The target was a YtkA-like domain-containing protein from Chloroflexota.

Target sequence: MRNLLIIILLLTLVGCRESAQPTPTRAPDAPRLILEVDPDPPAVGEAALLITLTAPDGQPIDGAQITVRGDMNHAGMQPVMGLSAGSESGVYRVPFRWTMGGDWIITVTASLPDGAQIVETFDLSVES

Starting minibinder sequence: DRVEIEDAGIYFYRDGDRLSLILPAEFEYRGRTYEMSAADVLRAYQRLRERSSVEEIMESGGREFLEEVERVARQ

Backbone model:
């Protein structure tokens, strides 16, 4: 069956690119970082970024140093940085400013009190 | 509790004993152009917080903008 062999070969080529991971590879003992924005949806102007840090067991993590860098996929845009060194119950409020509408890439870096560092990237669209 | 540093697009926010910053990645400060990583700025802030209160930093022009971003990254 020549047609069956061709189909099998095509299936193997398509199946070689797995994009799904059944297990999250962010070390199971690694802290979790969640980003929320205010206002939501985000719009040009002043904003706040709410970063929640939790340990793998669900306990809040305070005492981290948070930096945020916002970039646009546009070469003419200057990145915006927001920094916070304070939290309450694992929630860090980082003031921010959306300087233009469009697609932003947000890089959050958390430096934990024990010296560990977490870096997470988020994509979001900002309304004009 | 918000202080803008010398029209440079740099803002300090105080919430009780917490201090937050917003700044562009490139900025002018007192006639000089800086390009600073968030890590460098955070480190300058952390160093200053070891010896200054949030209130003092806010009242002293961001403690003279984090002691000129820790004397231009300790050099």
């Amino acid at each position: 069956m020549r047609n069956l062999l061709i189909i099998i070969l095509l299936l193997t080529l398509v199946g070689c690119r797995e994009s799904a991971q059944p297990t999250p590879t962010r070390a199971p003992d690694a802290p979790r970082l969640i980003l929320e924005v205010d206002p939501d949806p985000p719009a040009v102007g002043e904003a706040a970024l709410l970063i929640t840090l939790t340990a793998p067991d669900g306990q809040p993590i305070d005492g981290a140093q948070i930096t945020v860098r916002g970039d646009m996929n546009h070469a003419g845009m200057q990145p915006v940085m927001g920094l916070s060194a304070g939290s309450e119950s694992g929630v860090y409020r980082v003031p921010f400013r959306w300087t233009m509408g469009g697609d932003w890439i947000i890089t959050v870096t958390a430096s934990l009190p024990d010296g560990a560092q977490i870096v997470e990237t988020f994509d979001l669209s900002v309304e004009s | 509790d918000r202080v803008e540093i010398e029209d440079a697009g740099i803002y300090f926010y105080r919430d009780g004993d917490r201090l937050s910053l917003i700044l562009p990645a490139e900025f002018e400060y007192r006639g000089r152009t800086y390009e600073m990583s968030a890590a460098d700025v955070l480190r300058a802030y952390q160093r200053l917080r070891e010896r200054s209160s949030v209130e003092e930093i806010m009242e002293s022009g961001g403690r003279e903008f984090l002691e000129e971003v820790e004397r231009v990254a300790r050099q």

All structures and effects on binding were computed rather than measured.

## Step 1: S20R and L21A

The prediction for binder substitutions S20R and L21A was much worse binding than the starting design, the first reference. In the binder's third strand, Ser20 had rested against target Pro95, while Leu21 had packed against target Leu83 and hydrogen-bonded with it backbone to backbone. The variant could not be placed reliably, and the two effects could not be separated.

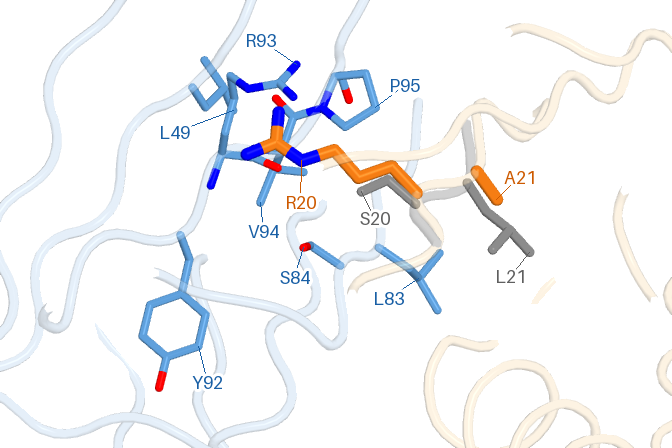
S20R and L21A overlaid on the earlier pose near target Leu83 and Pro95, with old side chains gray, new ones orange and target residues blue. Throughout, dashed lines are the polar contacts of just the one model drawn; a bond that most other predictions lack is treated as absent in the text.

## Step 2: I22F, S37F and V41D

The computed binding outlook for I22F, S37F and V41D was strongly negative. Binder Ile22 had contacted target Pro95 and Phe96, Ser37 had grazed target Met81, and Val41 had met target Leu83. No dependable pose emerged. Crowding at position 22 or a charge beside leucine could have been responsible.

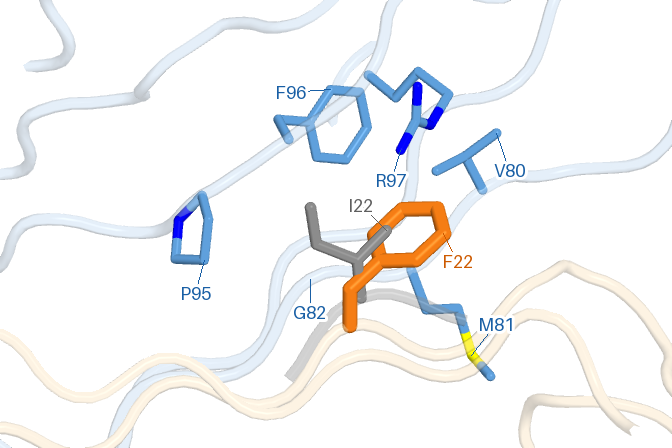
I22F overlaid on the earlier pose near target Pro95 and Phe96.

## Step 3: S20F

Upon S20F, the complex was predicted to form far less readily. Replacing the binder's small serine beside target Pro95 was enough to leave the pose uncertain, suggesting little room there for a bulky side chain.

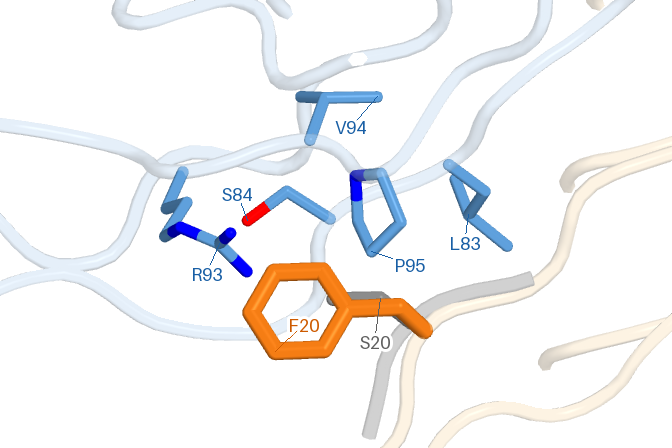
S20F beside target Ser84 and Pro95.

## Step 4: F12L and A38E

Swapping in F12L and A38E left predicted binding about the same, and neither was kept. Binder position 12 made no lasting target contact with either side chain. In the first helix, Glu38 retained alanine's contact with target Thr67, reached target Met81 and formed a salt bridge with target Arg69. The added contacts brought the pair no evident advantage.

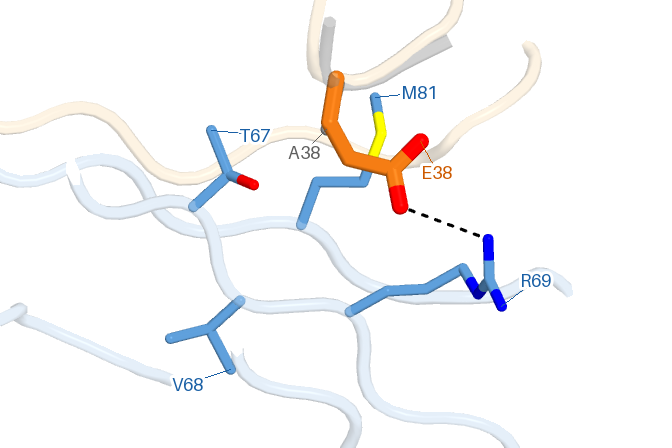
A38E beside target Thr67, Arg69 and Met81.

## Step 5: R18N, V41K and Y45T

Modelling estimated that R18N, V41K and Y45T greatly diminished binding. Binder Arg18 had paired with target Glu88, while Val41 and Tyr45 had covered target Leu83 and Ala85. No reliable pose remained. Both charges had now fared poorly at position 41, consistent with a nonpolar preference, although neither was tested alone.

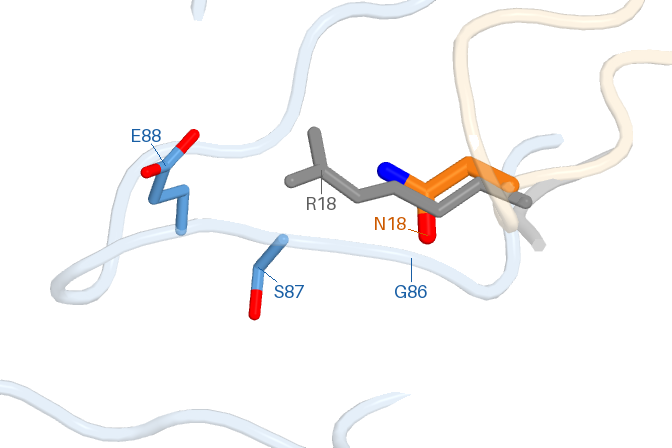
R18N overlaid on the earlier pose near target Gly86 and Glu88.

## Step 6: S20Y, L21M and A25Y

S20Y, L21M and A25Y were expected to lower affinity sharply. Binder Ala25, in a loop, had lain against target Pro79 and shared a backbone hydrogen bond with it. The variant had no convincing placement, and the ring at position 20 may have sufficed to cause this, as with S20F.

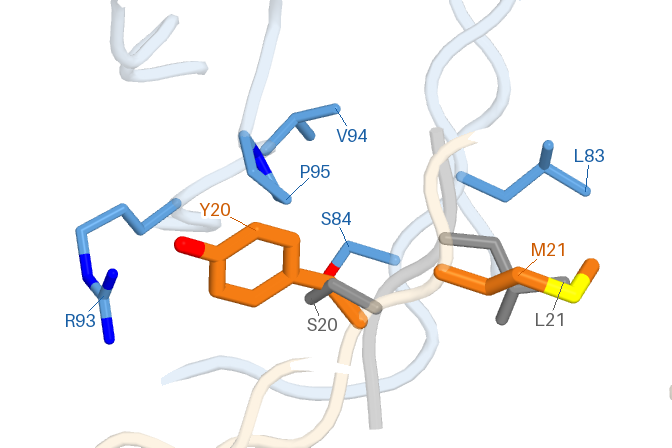
S20Y and L21M overlaid on the earlier pose near target Leu83 and Pro95.

## Step 7: S20Y and L21Q

For S20Y with L21Q, the computed verdict was far worse. The binding geometry was again unresolved. Tyrosine probably crowded target Pro95, and polar glutamine may have been a poor partner for target Leu83.

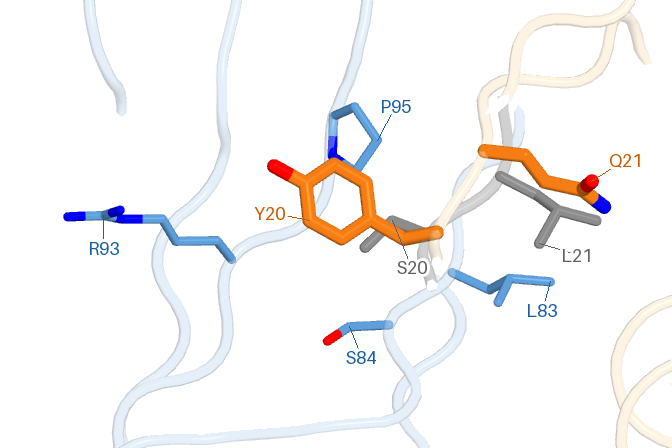
S20Y and L21Q beside target Leu83 and Pro95.

## Step 8: R2E, A38E and A44V

The predicted binding outlook for R2E, A38E and A44V was strongly positive, and this variant became the reference. Binder Arg2 had formed a salt bridge with target Glu46 but sat near the like charge of target Arg97. Glu2 paired with that arginine instead, and binder Tyr13 gained a hydrogen bond to it. Binder Glu38 lay against target Arg69, while Val44 made no persistent target contact.

Turning repulsion into attraction was a plausible explanation, especially as A38E had brought no gain alongside F12L, but no substitution was isolated.

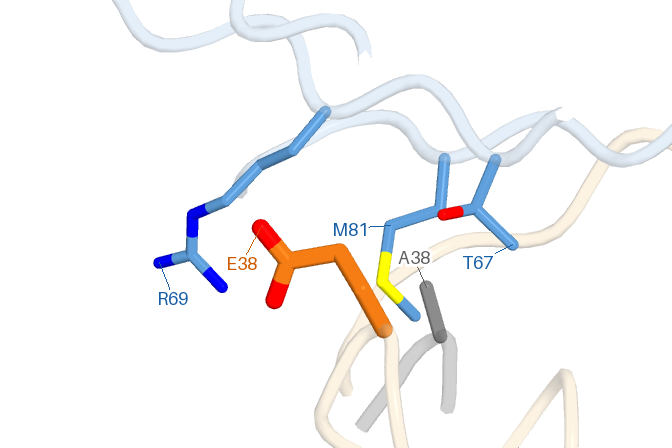
A38E near target Thr67, Arg69 and Met81.

## Step 9: L21A and Y45Q

With L21A and Y45Q, the modelled complex formed much less readily. Binder Ala21 kept both the backbone hydrogen bond and the packing with target Leu83. Gln45, however, only brushed target Leu83 and Ala85, which tyrosine had covered. Both substitutions removed nonpolar surface, a likely cost around this patch.

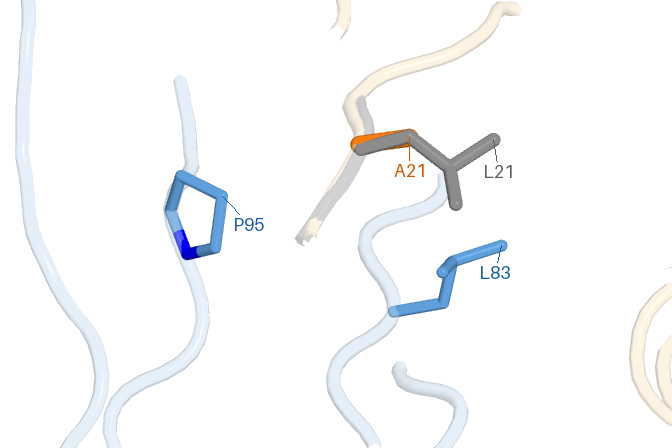
L21A beside target Leu83 and Pro95.

## Step 10: L21K and L23T

Introducing L21K and L23T gave a much weaker predicted binder. The two leucines had packed against target Leu83 and Met81 while their backbones paired with that strand. No trustworthy pose was found, perhaps because charged or polar side chains matched these hydrophobic partners poorly.

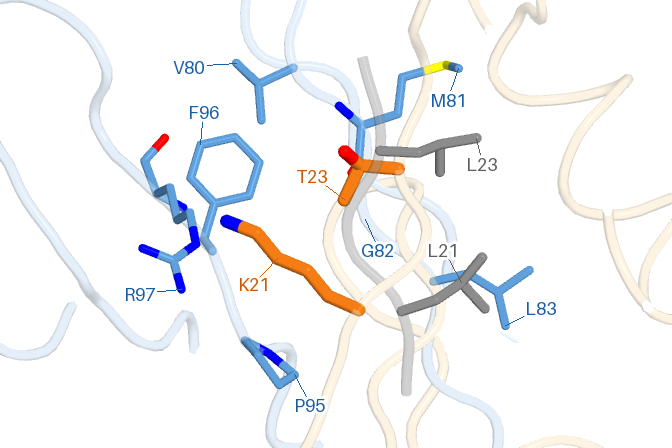
L21K and L23T overlaid on the earlier pose near target Met81 and Leu83.

## Step 11: E26Q and Y45F

The model estimated that E26Q and Y45F diminished binding. Binder Gln26 preserved the backbone hydrogen bond to target Gln78. Phe45 still met target Leu83 but lost target Ala85, and binder Ser20 and Val41 lost contact with target Ser84 and Leu83, respectively. The tyrosine hydroxyl may have helped seat the helix, though the lost charge at position 26 could also have mattered.

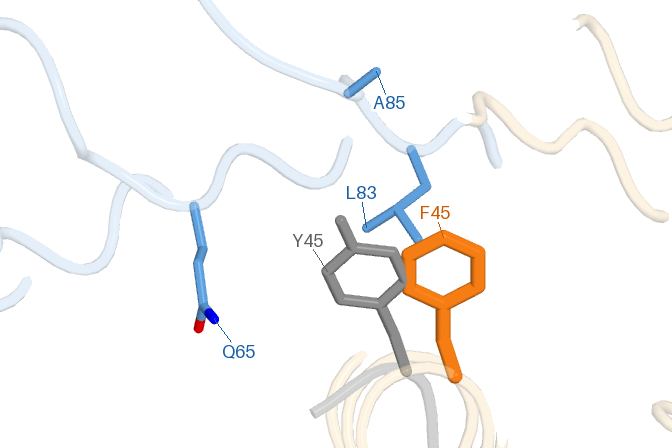
Y45F beside target Gln65, Leu83 and Ala85.

## Step 12: R18D

R18D in the binder was expected to raise affinity and was carried into the reference. Asp18 stayed against target Gly86 but gave up arginine's salt bridge to target Glu88 and hydrogen bond to the backbone of target Ser87. Binder Tyr45 gained contact with target Gln65. These changes did not readily explain the improvement, but the salt bridge was evidently dispensable.

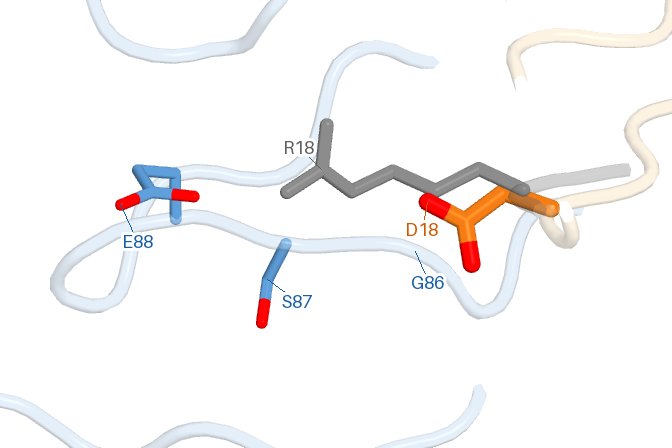
R18D beside target Gly86, Ser87 and Glu88.

## Step 13: R14W, L19E and E38D

The call on R14W, L19E and E38D was far worse predicted binding. Binder Trp14 found no stable target partner, and Glu19 gained a backbone hydrogen bond with target Ala85. The shorter Asp38 kept target Met81 but lost target Arg69, while binder Leu42 left target Thr67. Poorer helix packing may have outweighed the new bond.

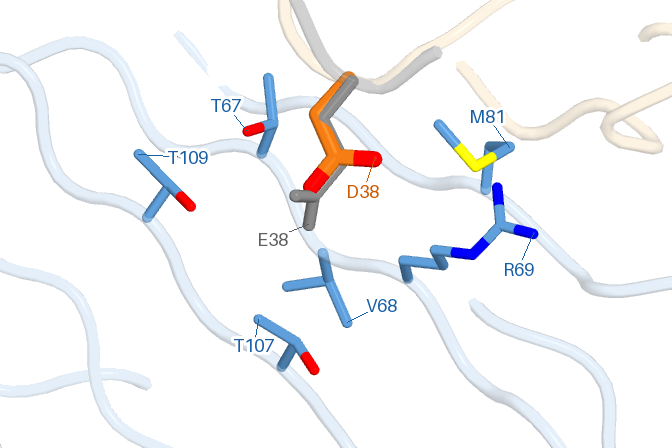
E38D near target Thr67, Arg69 and Met81.

## Step 14: M58L and R63E

The modelled binding outlook for M58L and R63E was positive, and both entered the reference. These positions, in the binder's second and third helices, had no sustained target contact before or after. Elsewhere, binder Asp15 gained hydrogen bonds to target Ser84 and the backbone of target Gly86, while binder Ser20 lost its bond to that serine. The benefit was presumably indirect, through internal packing or overall charge.

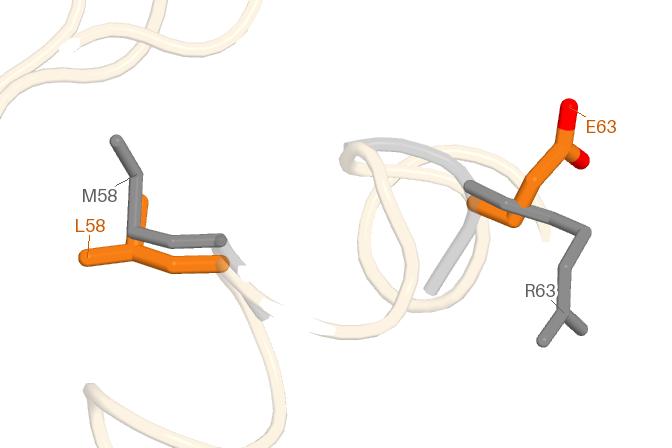
M58L and R63E, with no target residue near enough to be drawn.

## Step 15: D15H, L19T and A25H

Upon D15H, L19T and A25H, complex formation was predicted to be far less favorable. Binder Asp15 had bonded to target Ser84 and Gly86, Leu19 had only skimmed the target, and Ala25 had fitted against target Pro79 and Met81. The variant could not be positioned with confidence. Lost hydrogen bonds or excess bulk at position 25 were possible causes.

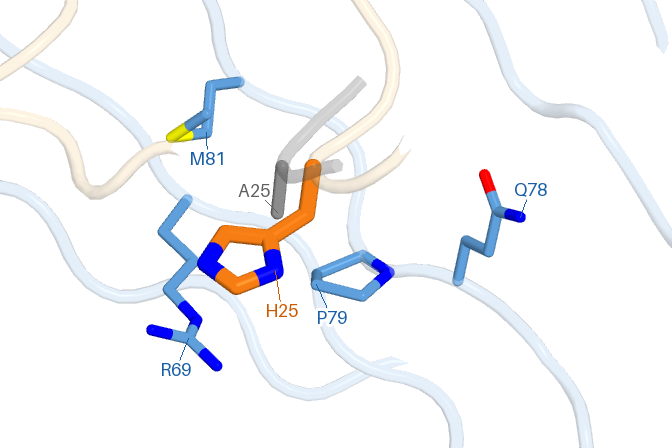
A25H near target Gln78, Pro79 and Met81.

## Step 16: D15E, E38D and Q46H

Swapping in D15E, E38D and Q46H left a far weaker binder in the prediction. Binder Glu15 lost the bonds to target Ser84 and Gly86 and merely grazed target Arg93. Asp38 exchanged target Arg69 and Met81 for packing and a hydrogen bond with target Thr67, while His46 kept a hydrogen bond to target Gln65. Both acidic substitutions preserved charge, suggesting that side-chain length mattered.

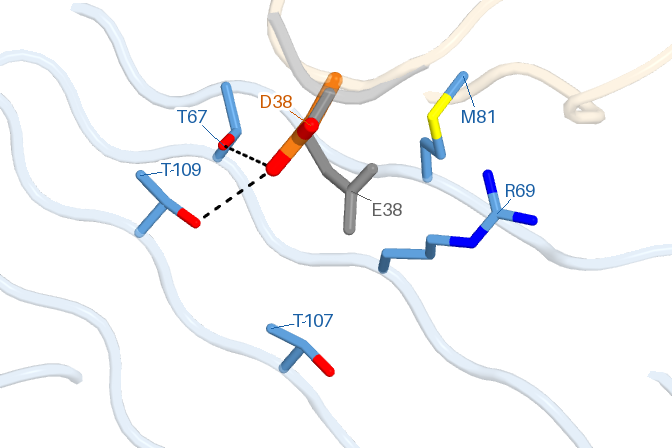
E38D beside target Thr67, Arg69 and Met81.

## The resulting design

The best design came from step 14. It carried R2E, R18D, A38E, A44V, M58L and R63E, had a confidently modelled interface, and was predicted to bind far better than the start.

Final sequence: DEVEIEDAGIYFYRDGDDLSLILPAEFEYRGRTYEMSEADVLRVYQRLRERSSVEEILESGGEEFLEEVERVARQ

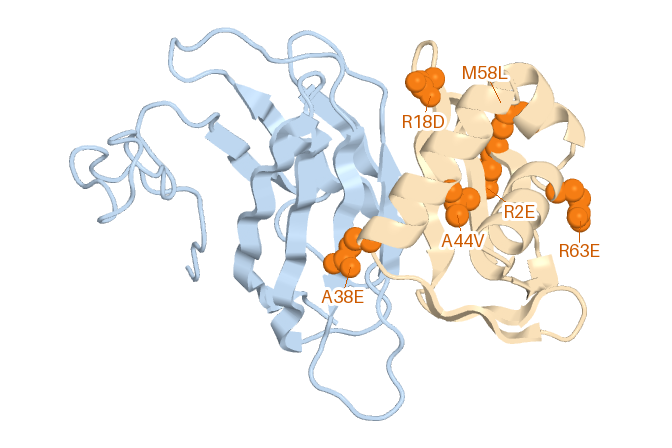
The final complex, with the target pale blue, the binder pale orange and side chains that differ from the start as orange spheres.

The predictions favored a binder that paired its backbone at Leu21, Leu23 and Ala25 with target Leu83, Met81 and Pro79. Hydrophobic packing surrounded this pairing, with binder Ile22 against target Pro95 and Phe96, and binder Val41 and Tyr45 over target Leu83. Small residues appeared to suit binder positions 20 and 25. At the edges, the preferred design placed a short aspartate at 15 by target Ser84 and Gly86, and a longer glutamate at 38 by target Arg69. Every improvement included replacing a binder arginine with an acidic residue, although only R18D was tested alone.

The clearest thing to avoid was bulk at binder position 20. Combined substitutions also argued against large rings at 25, polar or charged residues at 21, 23 and 41, replacing Tyr45, and changing the length of the acids at 15 and 38.